Tuning a minibinder against a DNA polymerase beta domain

The target is a protein region annotated as a DNA polymerase beta domain. Its binding site spreads over helices, strands and loops, mixing hydrophobic side chains with polar and charged ones. The binder is a helical miniprotein of 70 residues.

Target sequence: MQAIKEQNLKEQVFEFLKTHKDELYEKFGVLHGGFFGSVAKGKEKENSDIDIYVEIEYSRIDLNAYLELIEYLEKAFKRKVDIITSNQLKHMRNHYKQNIIKNEIIHVF

Starting binder: SIERLLRILEKEFPGKRPKRMIKQLREAHERGKYDKEKLLREVEEADPEEAKSLREILRLVFKYLKKEEQ

Predicted starting complex, target first:
């Protein structure tokens, strides 16, 4: 078991999503979770936002739960979190940006 | 009050989508009922930068409403 000070942010985000997947589903309807952007590439700076990807089962979630998910993740990582949903990504009109994000996503569950 | 919060948000978020959302929230408050599914769809339909602004508006408004009610 490595000391916490050696675990980089990428590993912290991966481990958090993996170990909390049941709560993410039960409380927020998250079917699949991942992350992308600078943290996924290991190029984050000290103040970088964390880019989270989620697929949400909307029959289980409403606006309040959606907003609470964001707050939950920001409290867990003590950083700003940017969420993109599978619906947002699917309907993204900038296909170059869409493909970049699709290729960057580290799918945790 | 909610109206004071909405006026502050109008000044803080001057774009077209934020203004439209704030108008919808004001009207919904006057009716006493919020269409939360429509509000979520508007966030998901906005480009990423506007979506950030819309989420912040919604966070602040619903946090305020939750404090006042439950």
């Amino acid at each position: 078991m490595q000391a916490i000070k050696e675990q980089n942010l990428k590993e912290q985000v991966f481990e958090f999503l993996k170990t909390h997947k049941d709560e993410l589903y039960e409380k927020f309807g998250v079917l699949h979770g991942g992350f992308f952007g600078s943290v996924a590439k290991g190029k984050e700076k000290e103040n970088s936002d964390i880019d989270i990807y989620v697929e949400i089962e909307y029959s289980r979630i409403d606006l309040n739960a959606y907003l609470e998910l964001i707050e939950y993740l920001e409290k867990a990582f003590k950083r700003k979190v940017d969420i993109i949903t599978s619906n947002q990504l699917k309907h993204m009109r900038n296909h170059y940006k869409q493909n970049i994000i699709k290729n960057e996503i580290i799918h945790v569950f | 009050s909610i109206e004071r919060l909405l006026r502050i948000l109008e000044k803080e978020f001057p774009g077209k989508r934020p203004k439209r959302m704030i108008k919808q929230l004001r009207e919904a408050h006057e009716r006493g009922k919020y269409d939360k599914e429509k509000l979520l769809r508007e966030v998901e339909e906005a480009d990423p930068e506007e979506a950030k602004s819309l989420r912040e508006i919604l966070r602040l408004v619903f946090k305020y409403l939750k404090k006042e009610e439950q």

All structures and binding effects here come from computation, not measurement. Mutations are always in the binder, and each variant is built on and compared with the reference, the best design so far.

1. Does L58F with K66D weaken predicted binding? Yes, greatly. Leu58, in the binder's fourth helix, rests against the target's Leu63 and Leu67, while binder Lys66 only grazes target Glu68. The variant has no reliable modelled pose. Crowding by phenylalanine or repulsion between aspartate and Glu68 could be responsible.

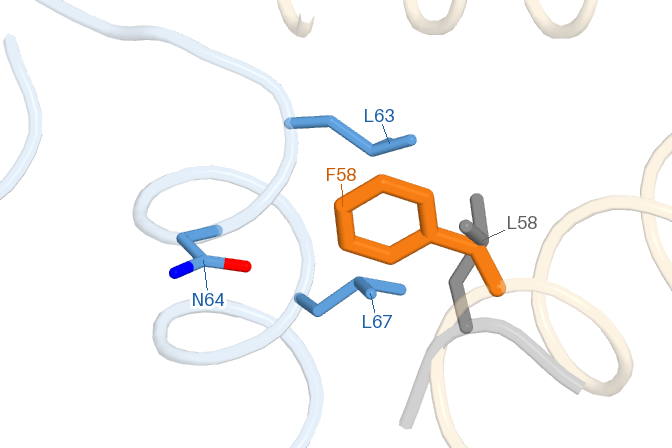
L58F near target Leu63, Asn64 and Leu67, with the old side chain gray, the new one orange and target residues blue. Only one of the repeated predictions is pictured each time, with dashes for its possible hydrogen bonds; some don't hold up in repeat predictions, and the text doesn't count them.

2. True or false: would L40I with V43P favor binding? False; predicted binding falls sharply. In the binder's third helix, Leu40 lies against target Tyr58, Leu63 and Tyr66, and Val43 brushes Tyr66 and Gln88. No dependable pose remains. Proline may disrupt the helix, though isoleucine's different branching could also spoil the fit.

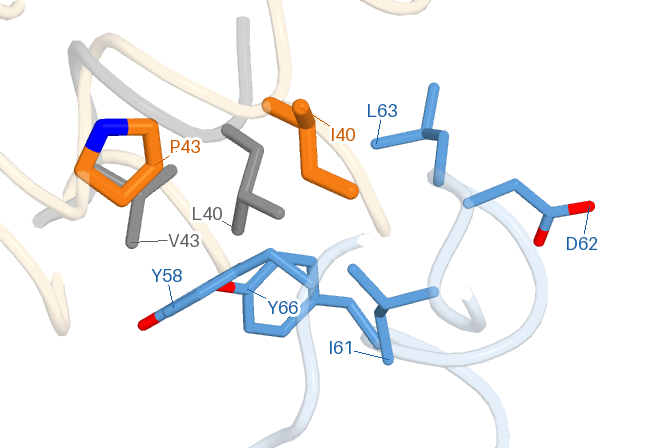
L40I and V43P near target Tyr58, Ile61, Asp62, Leu63 and Tyr66.

3. What happens if we introduce A51T and R55T, both in the fourth helix? Predicted binding increases. Ala51 hardly reaches target Gln88, whereas Thr51 hydrogen-bonds to it. Thr55 largely gives up arginine's contact with target Tyr66 and Ile70. The binder's Ala46 backbone also bonds to Gln88, its Glu44 bonds to Asn87, and its Pro48 meets Ile84. Small threonines may let the helix settle better, though neither is tested alone. This variant becomes the reference.

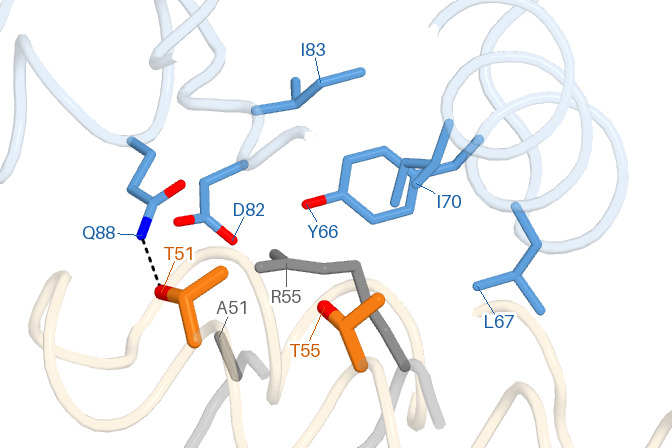
R55T and A51T near target Tyr66, Leu67, Ile70 and Gln88.

4. Do Q24Y and E44F push affinity up or down? Up, by a large predicted margin. Position 24, in the second helix, makes no lasting target contact either way. Glu44, in the third, hydrogen-bonds to target Thr85 and Asn87; Phe44 instead nestles among Ile56, Tyr58, Tyr66 and Thr85. Binder Thr55 now bonds to Tyr66, although binder Leu58 leaves Leu63. This largely hydrophobic pocket plausibly prefers a ring to a charge, but Q24Y may contribute. Both mutations join the reference.

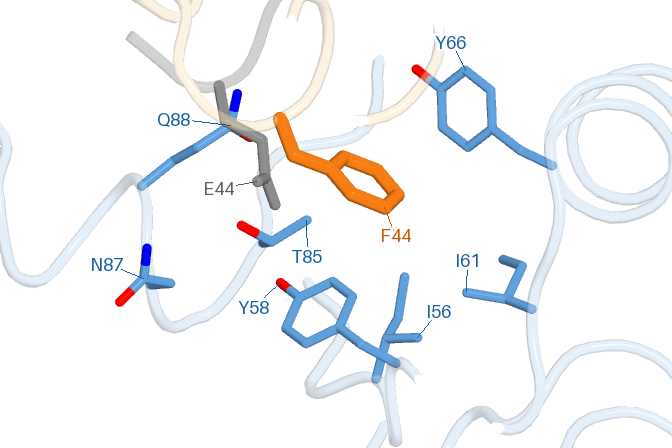
E44F among target Ile56, Tyr58, Ile61, Tyr66, Thr85, Asn87 and Gln88.

5. Is the T51S and F62L variant likely to gain or lose affinity? Likely to lose it. Ser51 keeps the hydrogen bond to target Gln88, but Leu62, in the fourth helix, only skims target Leu63, which Phe62 covers. Binder Val43 and Phe44 also lose some contacts. The smaller side chains may leave a looser fit, so the reference stays.

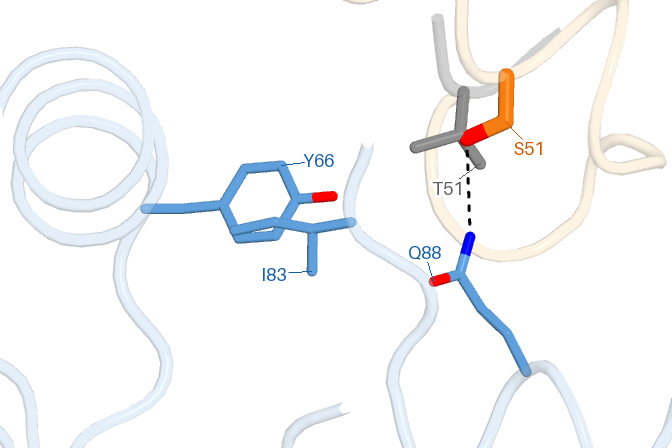
T51S near target Tyr66, Ile83 and Gln88.

6. Is L39F with E49M positive, negative or null for affinity? Strongly negative, by prediction. In the reference, third-helix Leu39 touches target Leu63, and fourth-helix Glu49 forms a salt bridge with target Lys97. The variant cannot be placed with confidence. Methionine cannot pair charges, and phenylalanine may be too bulky.

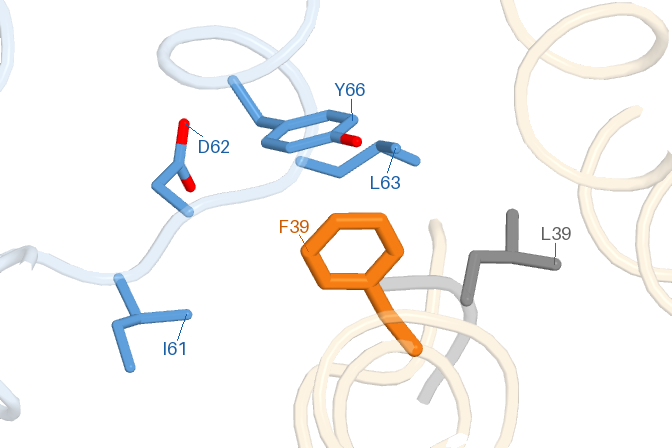
L39F near target Ile61, Asp62, Leu63 and Tyr66.

7. Does E56K weaken binding? No, it is predicted to strengthen it. Position 56, in the fourth helix, has no steady partner on the target with either charge, and binder Lys52 actually loses a salt bridge to target Asp49. The contacts do not explain the gain. E56K is carried into the reference.

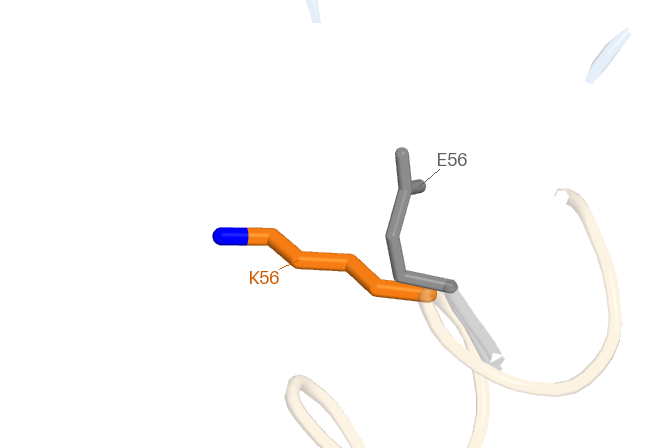
E56K, with no target residue close enough to draw.

8. True or false: would R4A favor binding? False; it is predicted to disfavor it. Neither Arg4 nor Ala4, in the first helix, holds a contact with the target, so the interface offers no explanation. Arg4 stays.

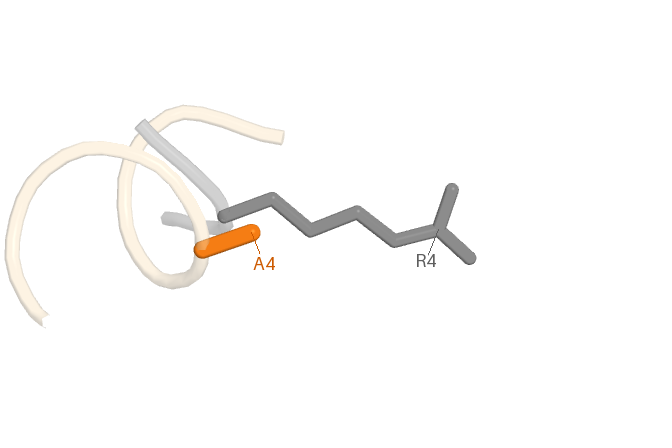
R4A, with no target residue in drawing range.

9. What happens with K52R and F62P, both in the fourth helix? Predicted binding decreases. Arg52 preserves lysine's salt bridge to target Asp82. Pro62, however, abandons target Leu63, and binder Thr55 no longer leans on Tyr66. Losing the ring and straining the helix seem likelier causes than the conservative swap.

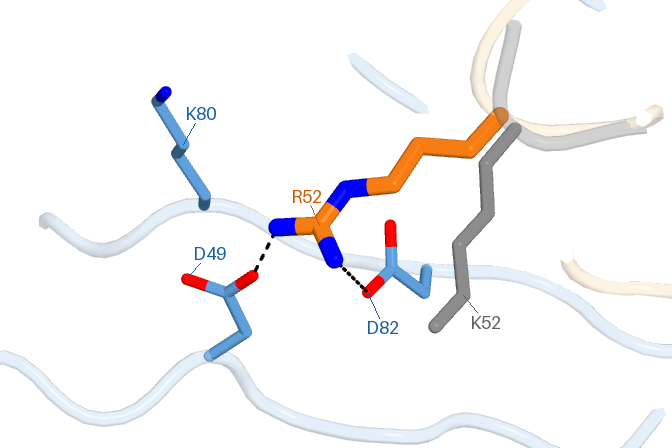
K52R near target Asp49, Lys80 and Asp82.

10. Does L60I push affinity up or down? Neither, the prediction suggests. Position 60, in the fourth helix, stays clear of the target. Binder Asp47 gains a salt bridge to target Arg93 while binder Leu40 loses touch with Ile61, with no evident net effect. The reference is unchanged.

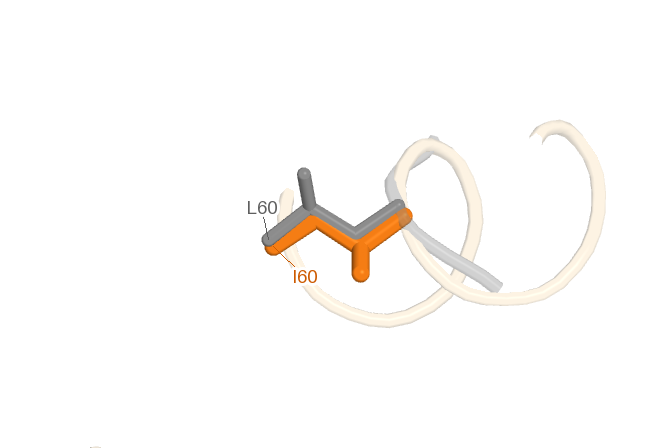
L60I, with no target residue near enough to show.

11. Is the K16E and Y34F variant likely to gain or lose affinity? Likely neither. Position 16 in the second helix and position 34 in a loop lack stable target contacts before and after, which may be why the charge reversal and lost hydroxyl are tolerated. Neither is kept.

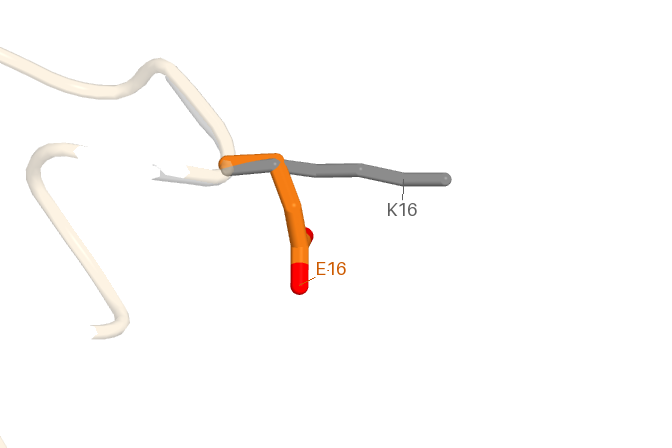
K16E, with no target residue close enough to draw.

12. Is A46L positive, negative or null? Strongly negative for predicted affinity. Ala46, in the loop between the third and fourth helices, hydrogen-bonds to target Gln88 through its backbone. Leu46 loses this and merely brushes target His91. Binder Asp47 gains contact with Arg93, but binder Thr51 releases Gln88, Phe44 leaves Tyr58, and Leu40 leaves Tyr66. The larger side chain apparently shifts the loop and its neighbors.

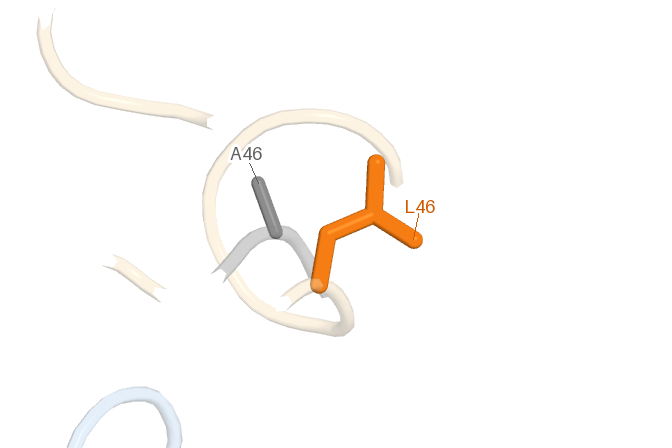
A46L, with no target residue in drawing range.

13. Does D47I with E49D weaken predicted binding? Yes, severely. Binder Asp47, in the same loop, lightly touches target Met92 and Arg93, while Glu49 pairs with Lys97. No credible pose emerges. Isoleucine may remove an aspartate that caps the start of the fourth helix, and Asp49 has less reach; their effects are not separated.

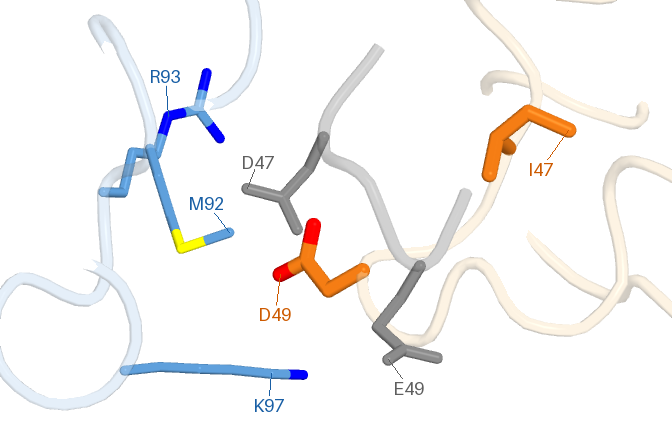
E49D and D47I laid onto the earlier design's pose, near target Met92, Arg93 and Lys97.

14. True or false: would K36Q with R59M favor binding? False; predicted binding declines. Gln36, in the third helix, touches target Leu63 as lysine does. Met59, in the fourth, lies against target Ile70 and Glu71 but forfeits arginine's salt bridges to Glu71 and Glu74. This acidic patch probably prefers a positive partner.

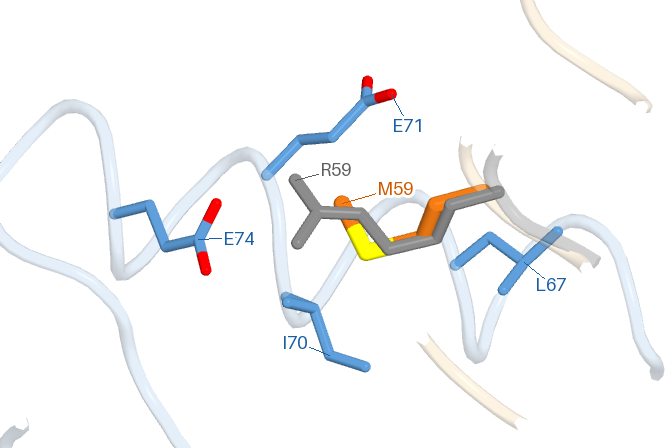
R59M near target Leu67, Ile70, Glu71 and Glu74.

15. What happens with L39Q and L40R? Predicted binding drops steeply. Gln39 still touches target Leu63. Leu40 spans target Ile61, Asp62, Leu63 and Tyr66, but Arg40 keeps only Ile61, hydrogen-bonding to its backbone. Binder Phe44 slides from Tyr58 toward Asp62 and Leu63, and binder Ala46 releases Gln88. Polar side chains seem to unseat the third helix from this hydrophobic surface.

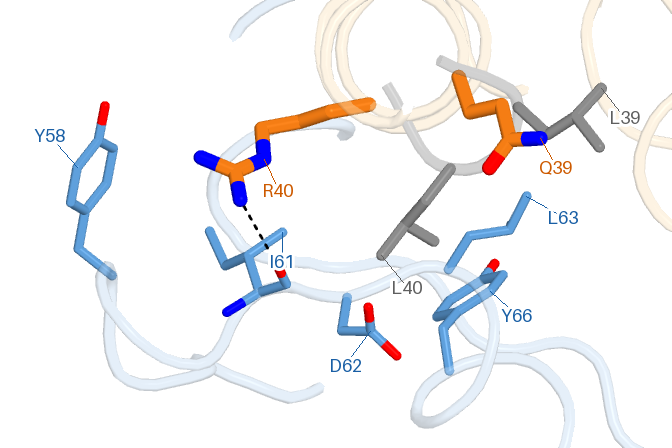
L40R and L39Q near target Tyr58, Ile61, Asp62, Leu63 and Tyr66.

16. Do L40K and E49D push affinity up or down? Down, as modelled. Binder Asp49 keeps the salt bridge to target Lys97, so the shorter acid can reach. Lys40 behaves like Arg40, bonding to the target's Ile61 backbone while Phe44 and Ala46 slip in the same way. The repeated pattern suggests that a positive charge fits poorly at position 40.

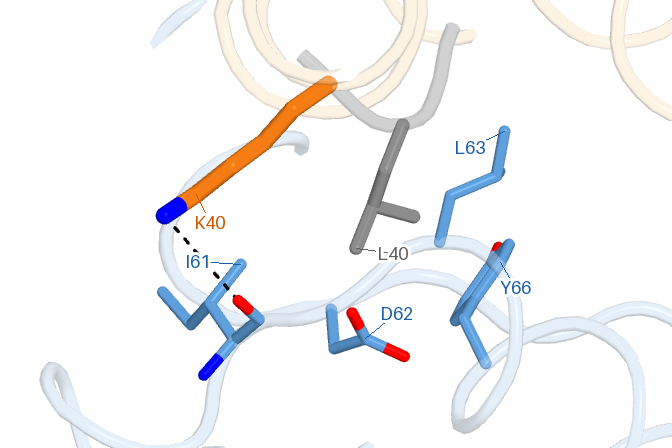
L40K near target Ile61, Asp62, Leu63 and Tyr66.

17. Is the R31K variant likely to gain or lose affinity? Likely neither; it probably holds. This second-helix position keeps its charge and engages the target in neither form. The reference retains arginine.

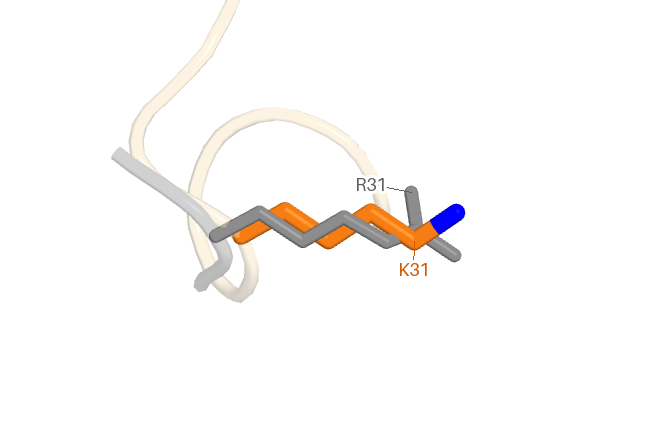
R31K, with no target residue near enough to show.

18. Is L39R with R59V positive, negative or null? Strongly negative for predicted affinity. The reference's Leu39 meets target Leu63, and its Arg59 pairs with Glu71 and Glu74. The variant yields no trustworthy pose. Putting a charge by a hydrophobic patch while removing one from an acidic patch could hurt at both places.

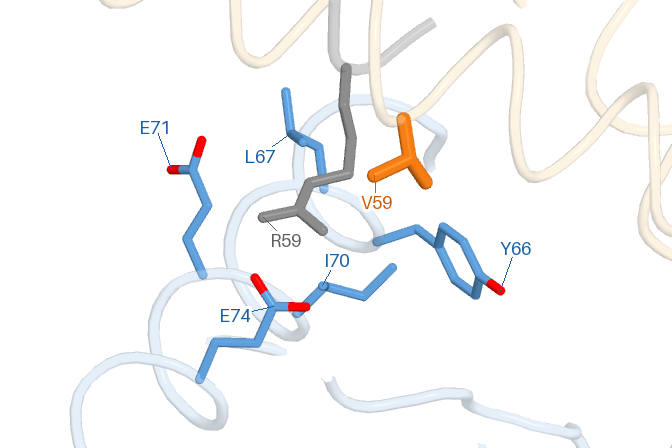
R59V near target Tyr66, Leu67, Ile70, Glu71 and Glu74.

19. Does T55S with F62L weaken predicted binding? Yes, greatly. Binder Thr55 both hydrogen-bonds to and rests on target Tyr66, while Phe62 covers Leu63. The variant's placement is uncertain. Serine keeps the hydroxyl but lacks the methyl, which may compound the loss of the ring, though neither mutation is tested alone.

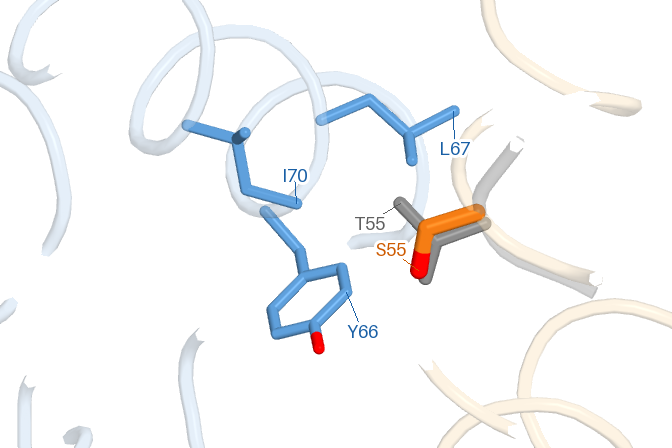
T55S near target Tyr66, Leu67 and Ile70.

The best design is the reference reached with variant 7, carrying Q24Y, E44F, A51T, R55T and E56K. It is predicted to bind far better than the start, with a confidently modelled interface.

Final binder: SIERLLRILEKEFPGKRPKRMIKYLREAHERGKYDKEKLLREVFEADPEETKSLTKILRLVFKYLKKEEQ

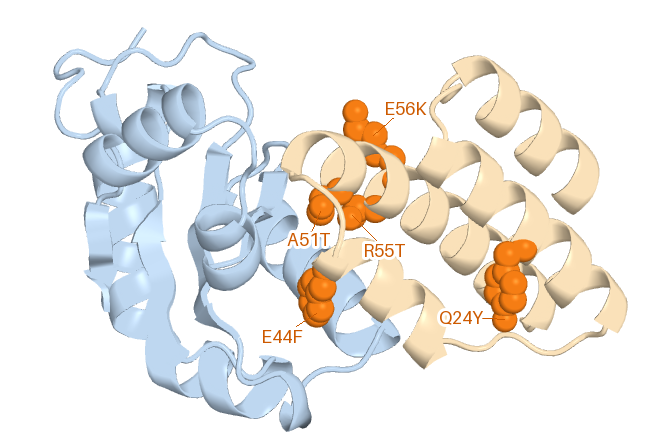
The final complex, with the target pale blue, the binder pale orange and side chains that differ from the start as orange spheres.

The predictions favor a hydrophobic center on the binder's third and fourth helices: Phe44 in the pocket lined by target Ile56, Tyr58, Ile61 and Tyr66, with Leu39, Leu40 and Phe62 around target Leu63. Beside it, they favor a small residue at binder position 46, whose backbone bonds to target Gln88, and threonines at 51 and 55 for Gln88 and Tyr66. At the rim they favor complementary charges: binder Glu49 for target Lys97, Lys52 for Asp82, and Arg59 for Glu71 and Glu74. Binder Arg4 and Lys56 are preferred too, for reasons the contacts leave open.

They disfavor bulk at position 46, positive charge at 40, replacing Leu39, Arg59 or Phe62, and proline in the contacting helices. Apart from position 46, these cautions rest on paired mutations, so each is an inference.